# Substitutions in an antibody Fv modelled against a DksA C4-type domain-containing protein

The target was a DksA C4-type domain-containing protein from Methylophaga.

Target sequence: MKASQTARLKLRCPIALGREHNITIPDGWFNLVFEMCEQIEDIAQQINLKKRQRMFLPRIVFIEEHMGRISCDVINSNQDIADIIKKAQMDSVKRCMYCGDTANQFRQGRYLVTCCAKHRRGILG

Starting Fv, numbered sequentially along each chain: VH: QVQLVQSGAEVKKPGASVKVSCKAFGYTDTFGYVHWVRQAPGQGLEWVGWISPRSGDTRYAQKFQGRVTMTRDTSISTAYMELSRLRSDDTAVYYCARPREFRRSIFGSWGQGTMVTVSS VL: DIQMTQSPSSVSASVGDRVTIACQASQYIDTSVNWYQQRPGKAPQLLIYKASNLHSGVPSRFSGSGSGTDFTLTINSLQPEDFATYYCQQGWTPPWTFGGGTKLEIK

This is the structural model for those sequences.
């Protein structure tokens, strides 16, 4: 993920990404991750308005690619956040890791990758 | 896809209350919010508030704080908006809307609207 | 609250024309602007979300652009069914706020 993308994401998500975190995702999934984080931030802001203790606010710990899909960990999560993450994960298996176009999963050695037809041809050579 | 059907038009006197319903048909999901948006005759759109069907949590625009109550009955897939101490400037069409997927800020599906007329 | 200033308030155009509608946010909202079409007597319908993404079933003659505070909706080659009122709406921070609308009328 590019430095400009990281800055944009932090600007949008001051609560959810306000503590130390690690984001390592393929470029093609930036829009999916941005939308996922945006929704988590909206929940965090709602909880903050109810004046709960700050230690109970949702915080994103990491977002990464694992086996061709998004993997995200959030402390102080809830069912709404879990559903948001699940939706993003299920969308990521349909989007090319490299460009974000419609894609499918396929096995490459012990790993699963999610690629469009164009990028699959580039990988296989 | 979700279809939203609202209750019928209402005529009220100033000082009364009105309760508008919004029932979801077709694909039902429990994760989205239900928004309420109003439009006075010949005017633009104004967000009133939202309710989470899952938690019952609400948020109201400041203009409506203290006069609006949003509720839901998940057993019949119905959300409600009640507006009290009605004034003539509350005359408007009241829409319910559901977000596109989980995106609370994008109004993907709209009910047909409920005209509320407040006149003496 | 984020104010959305929409211009023009009305425009007259002919079938086949190209029309551009502007929307300005009172603060930075990245690409968090959505556009709705409302035909007379009907509920609004989503056209474009997140500045430039076409909602399912929306004709390709509709396009959106912009980021930050300045956004545009463009309709290429107007059709008779496009004569309606158009609203922008910010999706950055609640409360969700709308522009004042642009009424597109037949010339």
């Amino acid at each position: 993920m590019k430095a400009s993308q990281t800055a944009r994401l932090k600007l949008r998500c001051p609560i959810a990404l306000g503590r130390e975190h690690n984001i390592t995702i393929p470029d093609g999934w930036f829009n999916l991750v941005f939308e996922m984080c945006e929704q988590i931030e909206d929940i965090a802001q709602q909880i903050n308005l109810k004046k709960r203790q700050r230690m109970f606010l949702p915080r994103i710990v990491f977002i990464e690619e694992h086996m061709g899909r998004i993997s995200c960990d959030v402390i102080n999560s809830n069912q709404d956040i879990a559903d948001i993450i699940k939706k993003a994960q299920m969308d990521s298996v349909k989007r090319c890791m490299y460009c974000g176009d419609t894609a499918n999963q396929f096995r490459q050695g012990r790993y699963l990758v999610t690629c469009c037809a164009k990028h699959r041809r580039g990988i296989l050579g | 896809q979700v279809q939203l059907v609202q209750s019928g038009a209402e005529v009220k006197k100033p000082g009364a209350s009105v309760k508008v319903s919004c029932k979801a048909f077709g694909y039902t999901d429990t994760f989205g919010y239900v928004h309420w948006v109003r439009q006075a005759p010949g005017q633009g759109l104004e967000w009133v508030g939202w309710i989470s069907p899952r938690s019952g949590d609400t948020r109201y625009a400041q203009k409506f704080q203290g006069r609006v109550t949003m509720t839901r009955d998940t057993s019949i897939s119905t959300a409600y908006m009640e507006l009290s101490r009605l004034r003539s400037d509350d005359t408007a069409v009241y829409y319910c809307a559901r977000p596109r997927e989980f995106r609370r800020s994008i109004f993907g599906s709209w009910g047909q609207g409920t005209m509320v007329t407040v006149s003496s | 609250d984020i104010q959305m200033t929409q211009s023009p308030s009305s425009v007259s155009a002919s079938v086949g024309d190209r029309v551009t509608i502007a929307c300005q946010a009172s603060q930075y909202i990245d690409t968090s602007v959505n556009w709705y079409q409302q035909r007379p007597g009907k509920a609004p319908q989503l056209l474009i979300y997140k500045a430039s993404n076409l909602h399912s079933g929306v004709p390709s003659r509709f396009s959106g652009s912009g980021s930050g505070t300045d956004f545009t909706l463009t309709i290429n080659s107007l059709q008779p069914e496009d004569f309606a009122t158009y609203y922008c709406q910010q999706g950055w921070t609640p409360p969700w706020t709308f522009g004042g609308g642009t009424k597109l009328e037949i010339k």

All structures and binding effects described here were predicted rather than measured, and experiments might show otherwise.

## 1. Heavy-chain R104K

The R104K variant, in CDR-H3, was predicted to bind more weakly than the starting design. Heavy-chain Arg104 had rested against target Asp42 and Ile43, whereas the lysine variant could not be placed reliably. Since lysine kept the positive charge, charge alone seemed insufficient here.

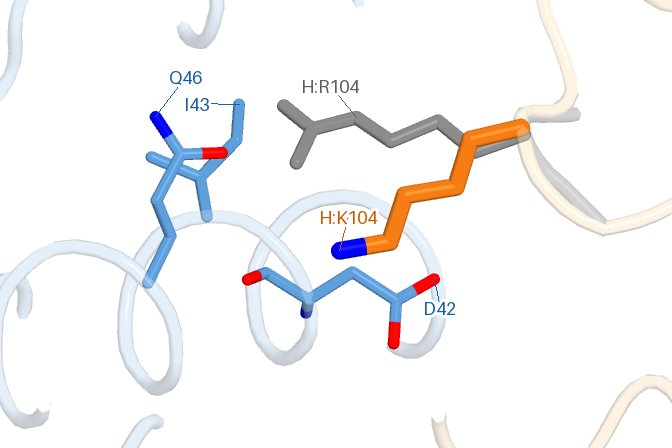
Heavy-chain R104K laid onto the earlier pose, with the old side chain gray, the new one orange, and target Asp42, Ile43 and Gln46 blue. Throughout, dashed lines are the polar contacts of just the one model drawn; the description keeps to bonds found in a majority of the models.

## 2. Heavy-chain R54T/light-chain K50E

Combining heavy-chain R54T with light-chain K50E was computed to be unfavorable. Arg54 in CDR-H2 had touched target Gln79 and formed salt bridges with Asp80 and Asp83, while Lys50 in CDR-L2 had paired with target Glu38. No dependable pose emerged. Lost charge complementarity was a plausible cause, although neither substitution was isolated.

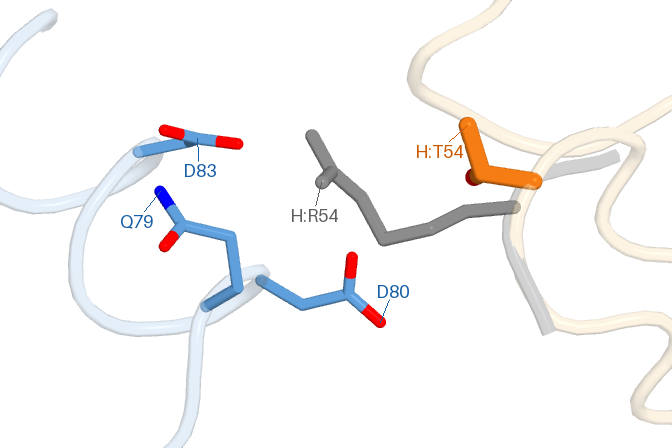
Heavy-chain R54T laid onto the earlier pose, beside target Gln79, Asp80 and Asp83.

## 3. Light-chain S32R/G91E

S32R/G91E came out behind in the prediction. Ser32 in CDR-L1 had only grazed target Glu38, and Gly91 in CDR-L3 had grazed target Arg12 and Glu38. Larger, charged side chains may have crowded this region, but the pose was too uncertain to tell.

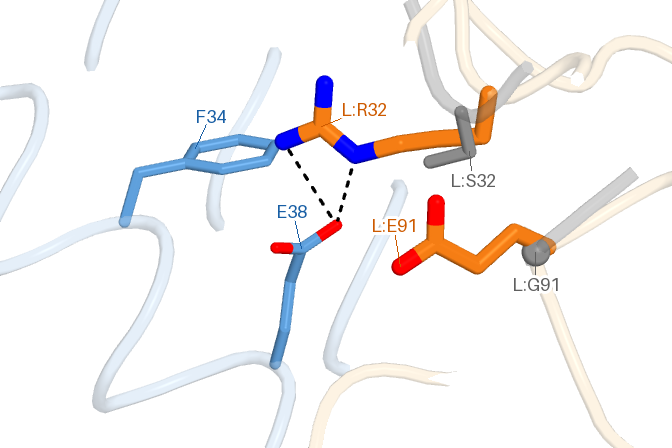
Light-chain S32R/G91E with target Phe34 and Glu38.

## 4. Light-chain Y28I

Y28I, in CDR-L1, was predicted to be harmless but no improvement, and was not kept. Isoleucine lost the tyrosine's packing against target Leu11. In possible compensation, light-chain Lys50 gained a salt bridge to target Glu35, and light-chain Gly91 a backbone hydrogen bond to target Arg12.

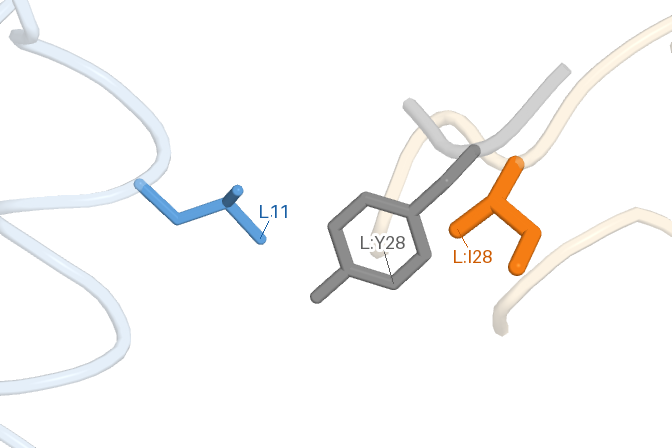
Light-chain Y28I with target Leu11.

## 5. Heavy-chain E101Q/light-chain D30I

Heavy-chain E101Q together with light-chain D30I was predicted to be harmful. Glu101 in CDR-H3 had formed a salt bridge with target Lys87, as had Asp30 in CDR-L1 with target Arg8. The variant lacked a trustworthy pose. Neutral replacements could not preserve these ion pairs, and either loss might have mattered.

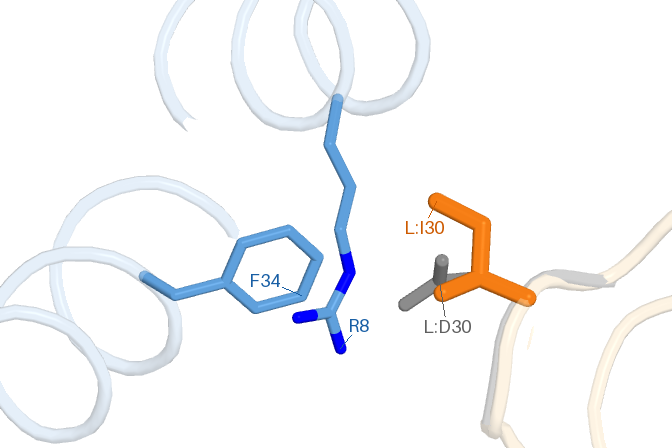
Light-chain D30I laid onto the earlier pose, beside target Arg8 and Phe34.

## 6. Heavy-chain Y33T

With Y33T in CDR-H1, the Fv was predicted to bind more weakly. Heavy-chain Tyr33 had hydrogen-bonded to target Gln46. Threonine probably lacked the reach and ring surface to replace it, though its contacts could not be established.

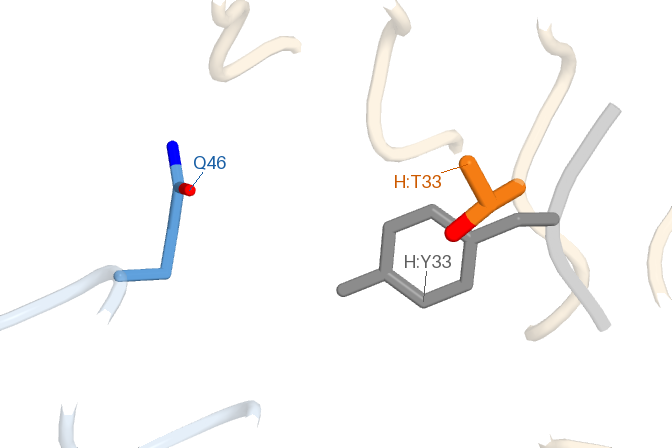
Heavy-chain Y33T with target Gln46.

## 7. Light-chain P94A

P94A, in CDR-L3, came out ahead in the prediction and replaced the starting design as the running best. Neither proline nor alanine touched the target consistently, so direct contacts did not explain the gain. Releasing proline's backbone constraint may have let the loop settle differently.

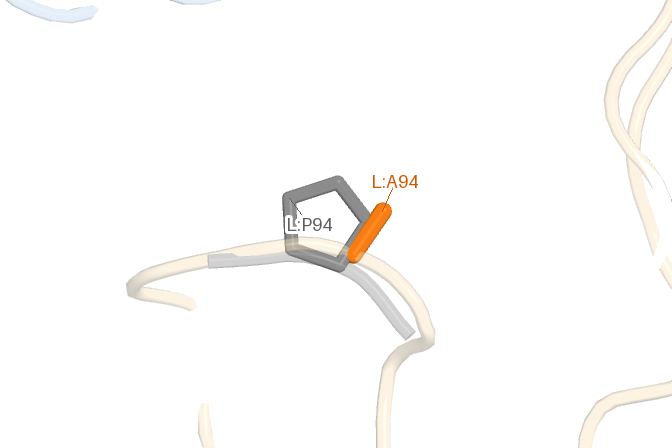
Light-chain P94A, with no target residue near enough to draw.

## 8. Heavy-chain R104L

The R104L variant was predicted to bind far more tightly and became the running best. In the preceding model, heavy-chain Arg104 had lain against target Ile43 and paired with Asp80. Leucine instead packed against target Asp42 and Gln46, with a backbone hydrogen bond to Asp42.

Heavy-chain Phe31 and Tyr33 now packed against target Ile43, and Phe31 also against Asp80. This suggested that a compact, nonpolar residue let the aromatic rings close around the isoleucine. The gain came despite lost salt bridges from heavy-chain Asp57 and Glu101 to target Lys50 and Lys87, respectively, and lost packing between heavy-chain Arg59 and target Leu49.

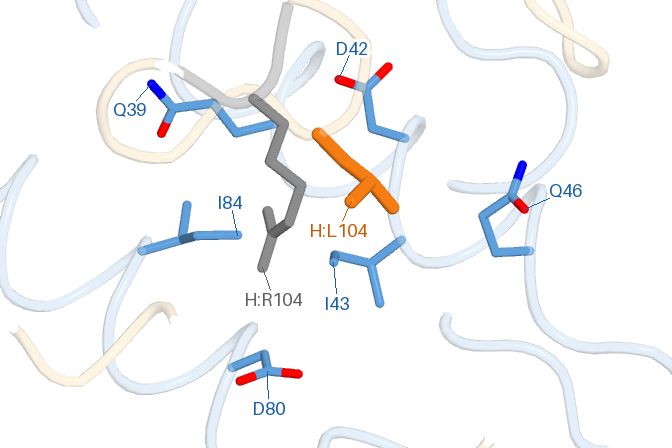
Heavy-chain R104L with target Gln39, Asp42, Ile43, Gln46, Asp80 and Ile84.

## 9. Heavy-chain R103H

R103H, in CDR-H3, came out about level in the prediction and was not adopted. Arginine had packed against target Glu38 and Gln39 and formed salt bridges with Glu38 and Asp42, but sat near the like charge of target Arg12. Histidine packed against and hydrogen-bonded to target Glu35 and Gln39.

Heavy-chain Leu104 and Ser105 lost their backbone hydrogen bonds to target Asp42, and Leu104 its packing against Gln46. Relief from repulsion and the new bonds may have balanced these losses.

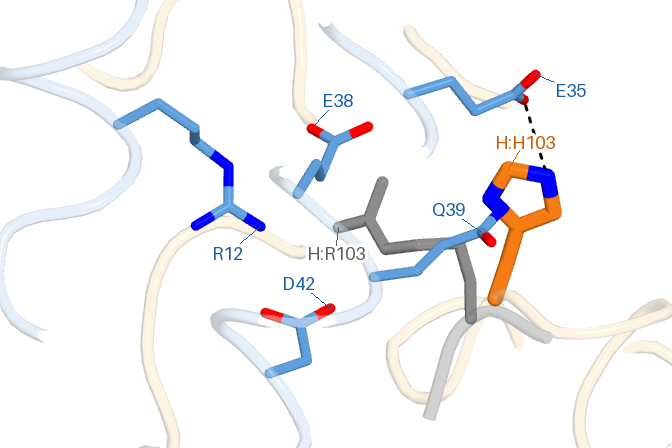
Heavy-chain R103H with target Arg12, Glu35, Glu38, Gln39 and Asp42.

## 10. Heavy-chain R103H/L104R

R103H/L104R was computed to be strongly unfavorable. Histidine packed against and hydrogen-bonded to target Glu35, while the restored arginine touched target Asp42. Heavy-chain Phe31 and Tyr33 came away from target Ile43, and Tyr33 lost a hydrogen bond to target Asp80, although the salt bridges of heavy-chain Asp57 and Glu101 returned. Because R103H alone had been neutral, the result pointed to the removal of leucine.

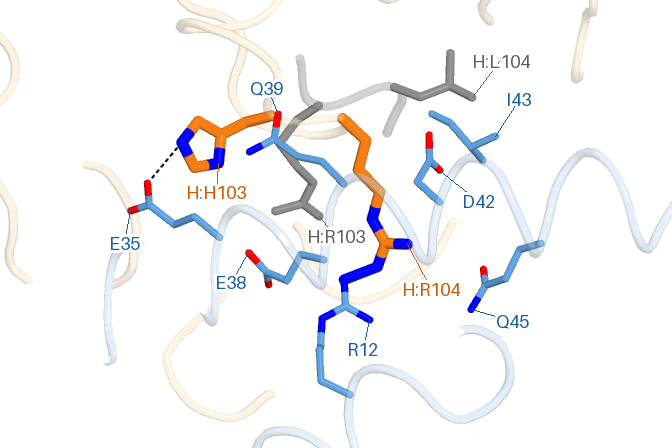
Heavy-chain R103H/L104R with target Arg12, Glu35, Glu38, Gln39, Asp42, Ile43 and Gln45.

## 11. Heavy-chain F31R/R54N

The F31R/R54N variant fell behind the running best in the prediction. Phe31 in CDR-H1 had packed against target Ile43, Asp80 and Ile84, whereas arginine merely brushed Asp83. At heavy-chain position 54, asparagine hydrogen-bonded to target Asp80 but gave up the salt bridges to Asp80 and Asp83 and the contacts with Gln79. Lost nonpolar packing, lost charge pairing or both could have been responsible.

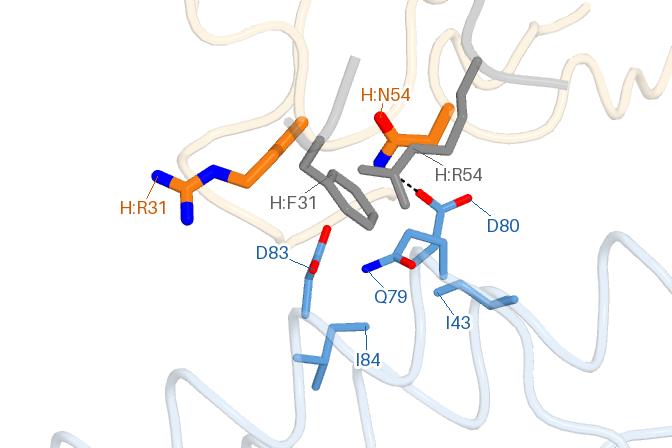
Heavy-chain F31R/R54N with target Ile43, Gln79, Asp80, Asp83 and Ile84.

## 12. Heavy-chain W50Y/L104N

W50Y/L104N was predicted to be very harmful. In CDR-H2, tyrosine preserved the tryptophan's hydrogen bond and packing with target Gln46. Heavy-chain Asn104, however, made no lasting target contact. Heavy-chain Tyr33 lost its packing against target Ile43 and Asp80, and light-chain Trp92 its backbone hydrogen bond to target Gln45. Replacing leucine with a polar residue of similar size seemed the likelier cause, though W50Y could not be excluded.

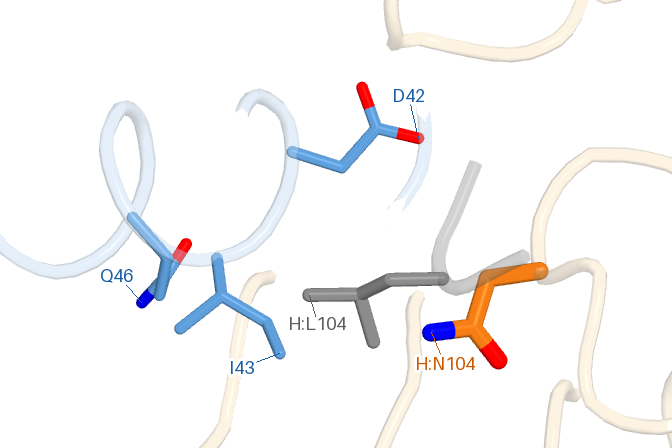
Heavy-chain L104N with target Asp42, Ile43 and Gln46.

## 13. Light-chain W92Y

W92Y, in CDR-L3, was computed to be roughly neutral, and the running best stood. Tryptophan had packed against target Leu11 and Arg12, with backbone hydrogen bonds to Arg12 and Gln45. Tyrosine retained only the Arg12 packing and the Gln45 bond, which apparently sufficed.

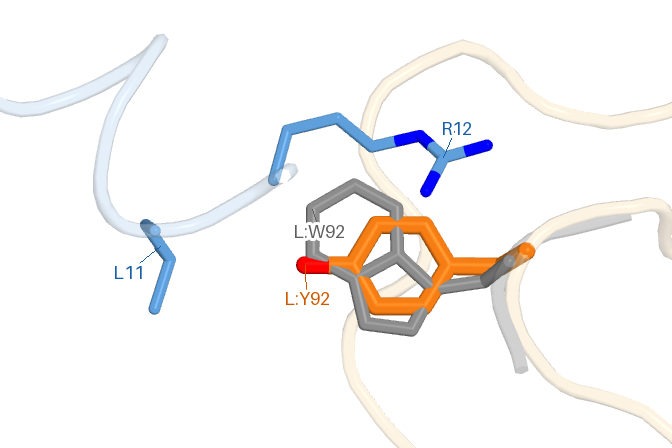
Light-chain W92Y with target Leu11 and Arg12.

## 14. Light-chain W92S

W92S left predicted binding about the same and was not carried forward. Serine gave up the ring's packing but kept the backbone hydrogen bond to target Gln45, while light-chain Ser32 gained a hydrogen bond to target Arg12. An aromatic side chain thus appeared dispensable here.

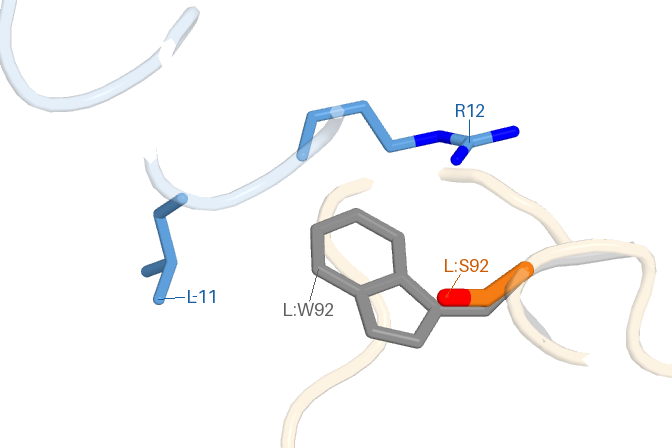
Light-chain W92S with target Leu11 and Arg12.

## 15. Heavy-chain P53L/R103H

P53L/R103H was computed to be favorable and became the running best. Neither residue at position 53 in CDR-H2 made steady target contact. Histidine again engaged target Glu35 and Gln39, removing the like charge near Arg12. Light-chain Thr93 gained a hydrogen bond to target Gln45, while backbone bonds were lost from light-chain Trp92 to Gln45 and from heavy-chain Leu104 and Ser105 to target Asp42.

As R103H alone had been neutral, the gain seemed to require P53L, by itself or with histidine, perhaps through a change in loop shape.

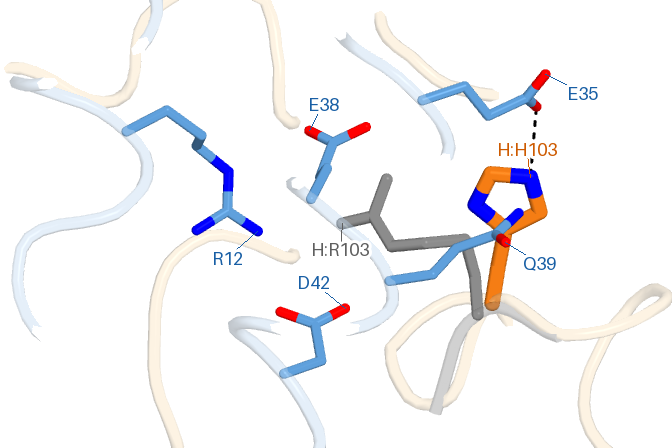
Heavy-chain R103H beside target Arg12, Glu35, Glu38, Gln39 and Asp42.

## 16. Light-chain T93Y

T93Y, in CDR-L3, was predicted to be harmless without helping, and was not retained. Threonine's hydrogen bond to target Gln45 gave way to tyrosine packing against the same residue, apparently an even exchange.

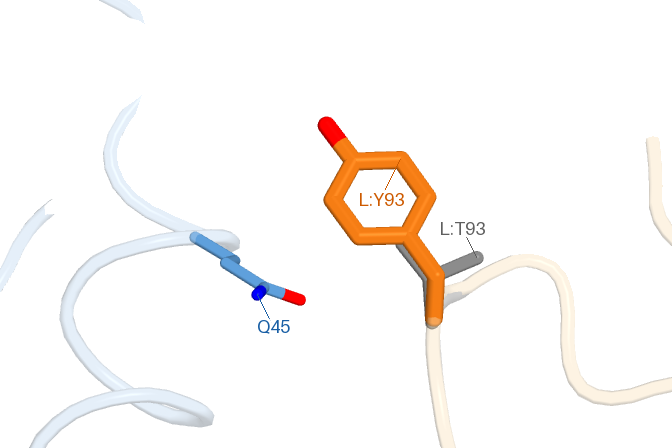
Light-chain T93Y with target Gln45.

## The final design and what the predictions favored

The overall best design carried light-chain P94A and heavy-chain P53L/R103H/R104L. It was predicted to bind far more tightly than the starting Fv, with a confidently modelled interface.

Final sequence: VH: QVQLVQSGAEVKKPGASVKVSCKAFGYTDTFGYVHWVRQAPGQGLEWVGWISLRSGDTRYAQKFQGRVTMTRDTSISTAYMELSRLRSDDTAVYYCARPREFHLSIFGSWGQGTMVTVSS VL: DIQMTQSPSSVSASVGDRVTIACQASQYIDTSVNWYQQRPGKAPQLLIYKASNLHSGVPSRFSGSGSGTDFTLTINSLQPEDFATYYCQQGWTAPWTFGGGTKLEIK

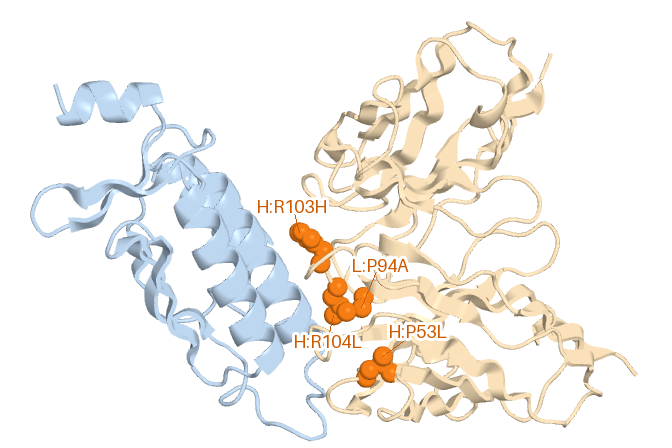
The whole final complex, with the target pale blue, the binder pale orange and side chains that differ from the start as orange spheres.

On this largely helical site, the predictions most clearly favored leucine at heavy-chain position 104, against target Asp42 and Gln46. Heavy-chain aromatic residues supplied the surrounding packing: Phe31 and Tyr33 on target Ile43 and Asp80, Trp50 on target Gln46, and the untested Phe102 on target Gln39, Asp83, Ile84 and Lys87.

The favored design also kept complementary charges, with heavy-chain Arg54 facing target Asp80 and Asp83, light-chain Lys50 facing target Glu35 and Glu38, and light-chain Asp30 facing target Arg8. These residues were only substituted in pairs of changes, so their individual worth remained uncertain. Heavy-chain position 103 accepted arginine or histidine, and light-chain positions 28, 92 and 93 tolerated the replacements tried. Replacing loop prolines that lacked steady target contact was favored at light-chain position 94 and, alongside R103H, at heavy-chain position 53.

The predictions argued against charged residues at heavy-chain position 104 and against shortening heavy-chain Tyr33 to threonine. Less directly, they disfavored a polar amide at position 104, arginine in place of heavy-chain Phe31, removal of the retained charge pairs, and large charged residues at light-chain positions 32 and 91.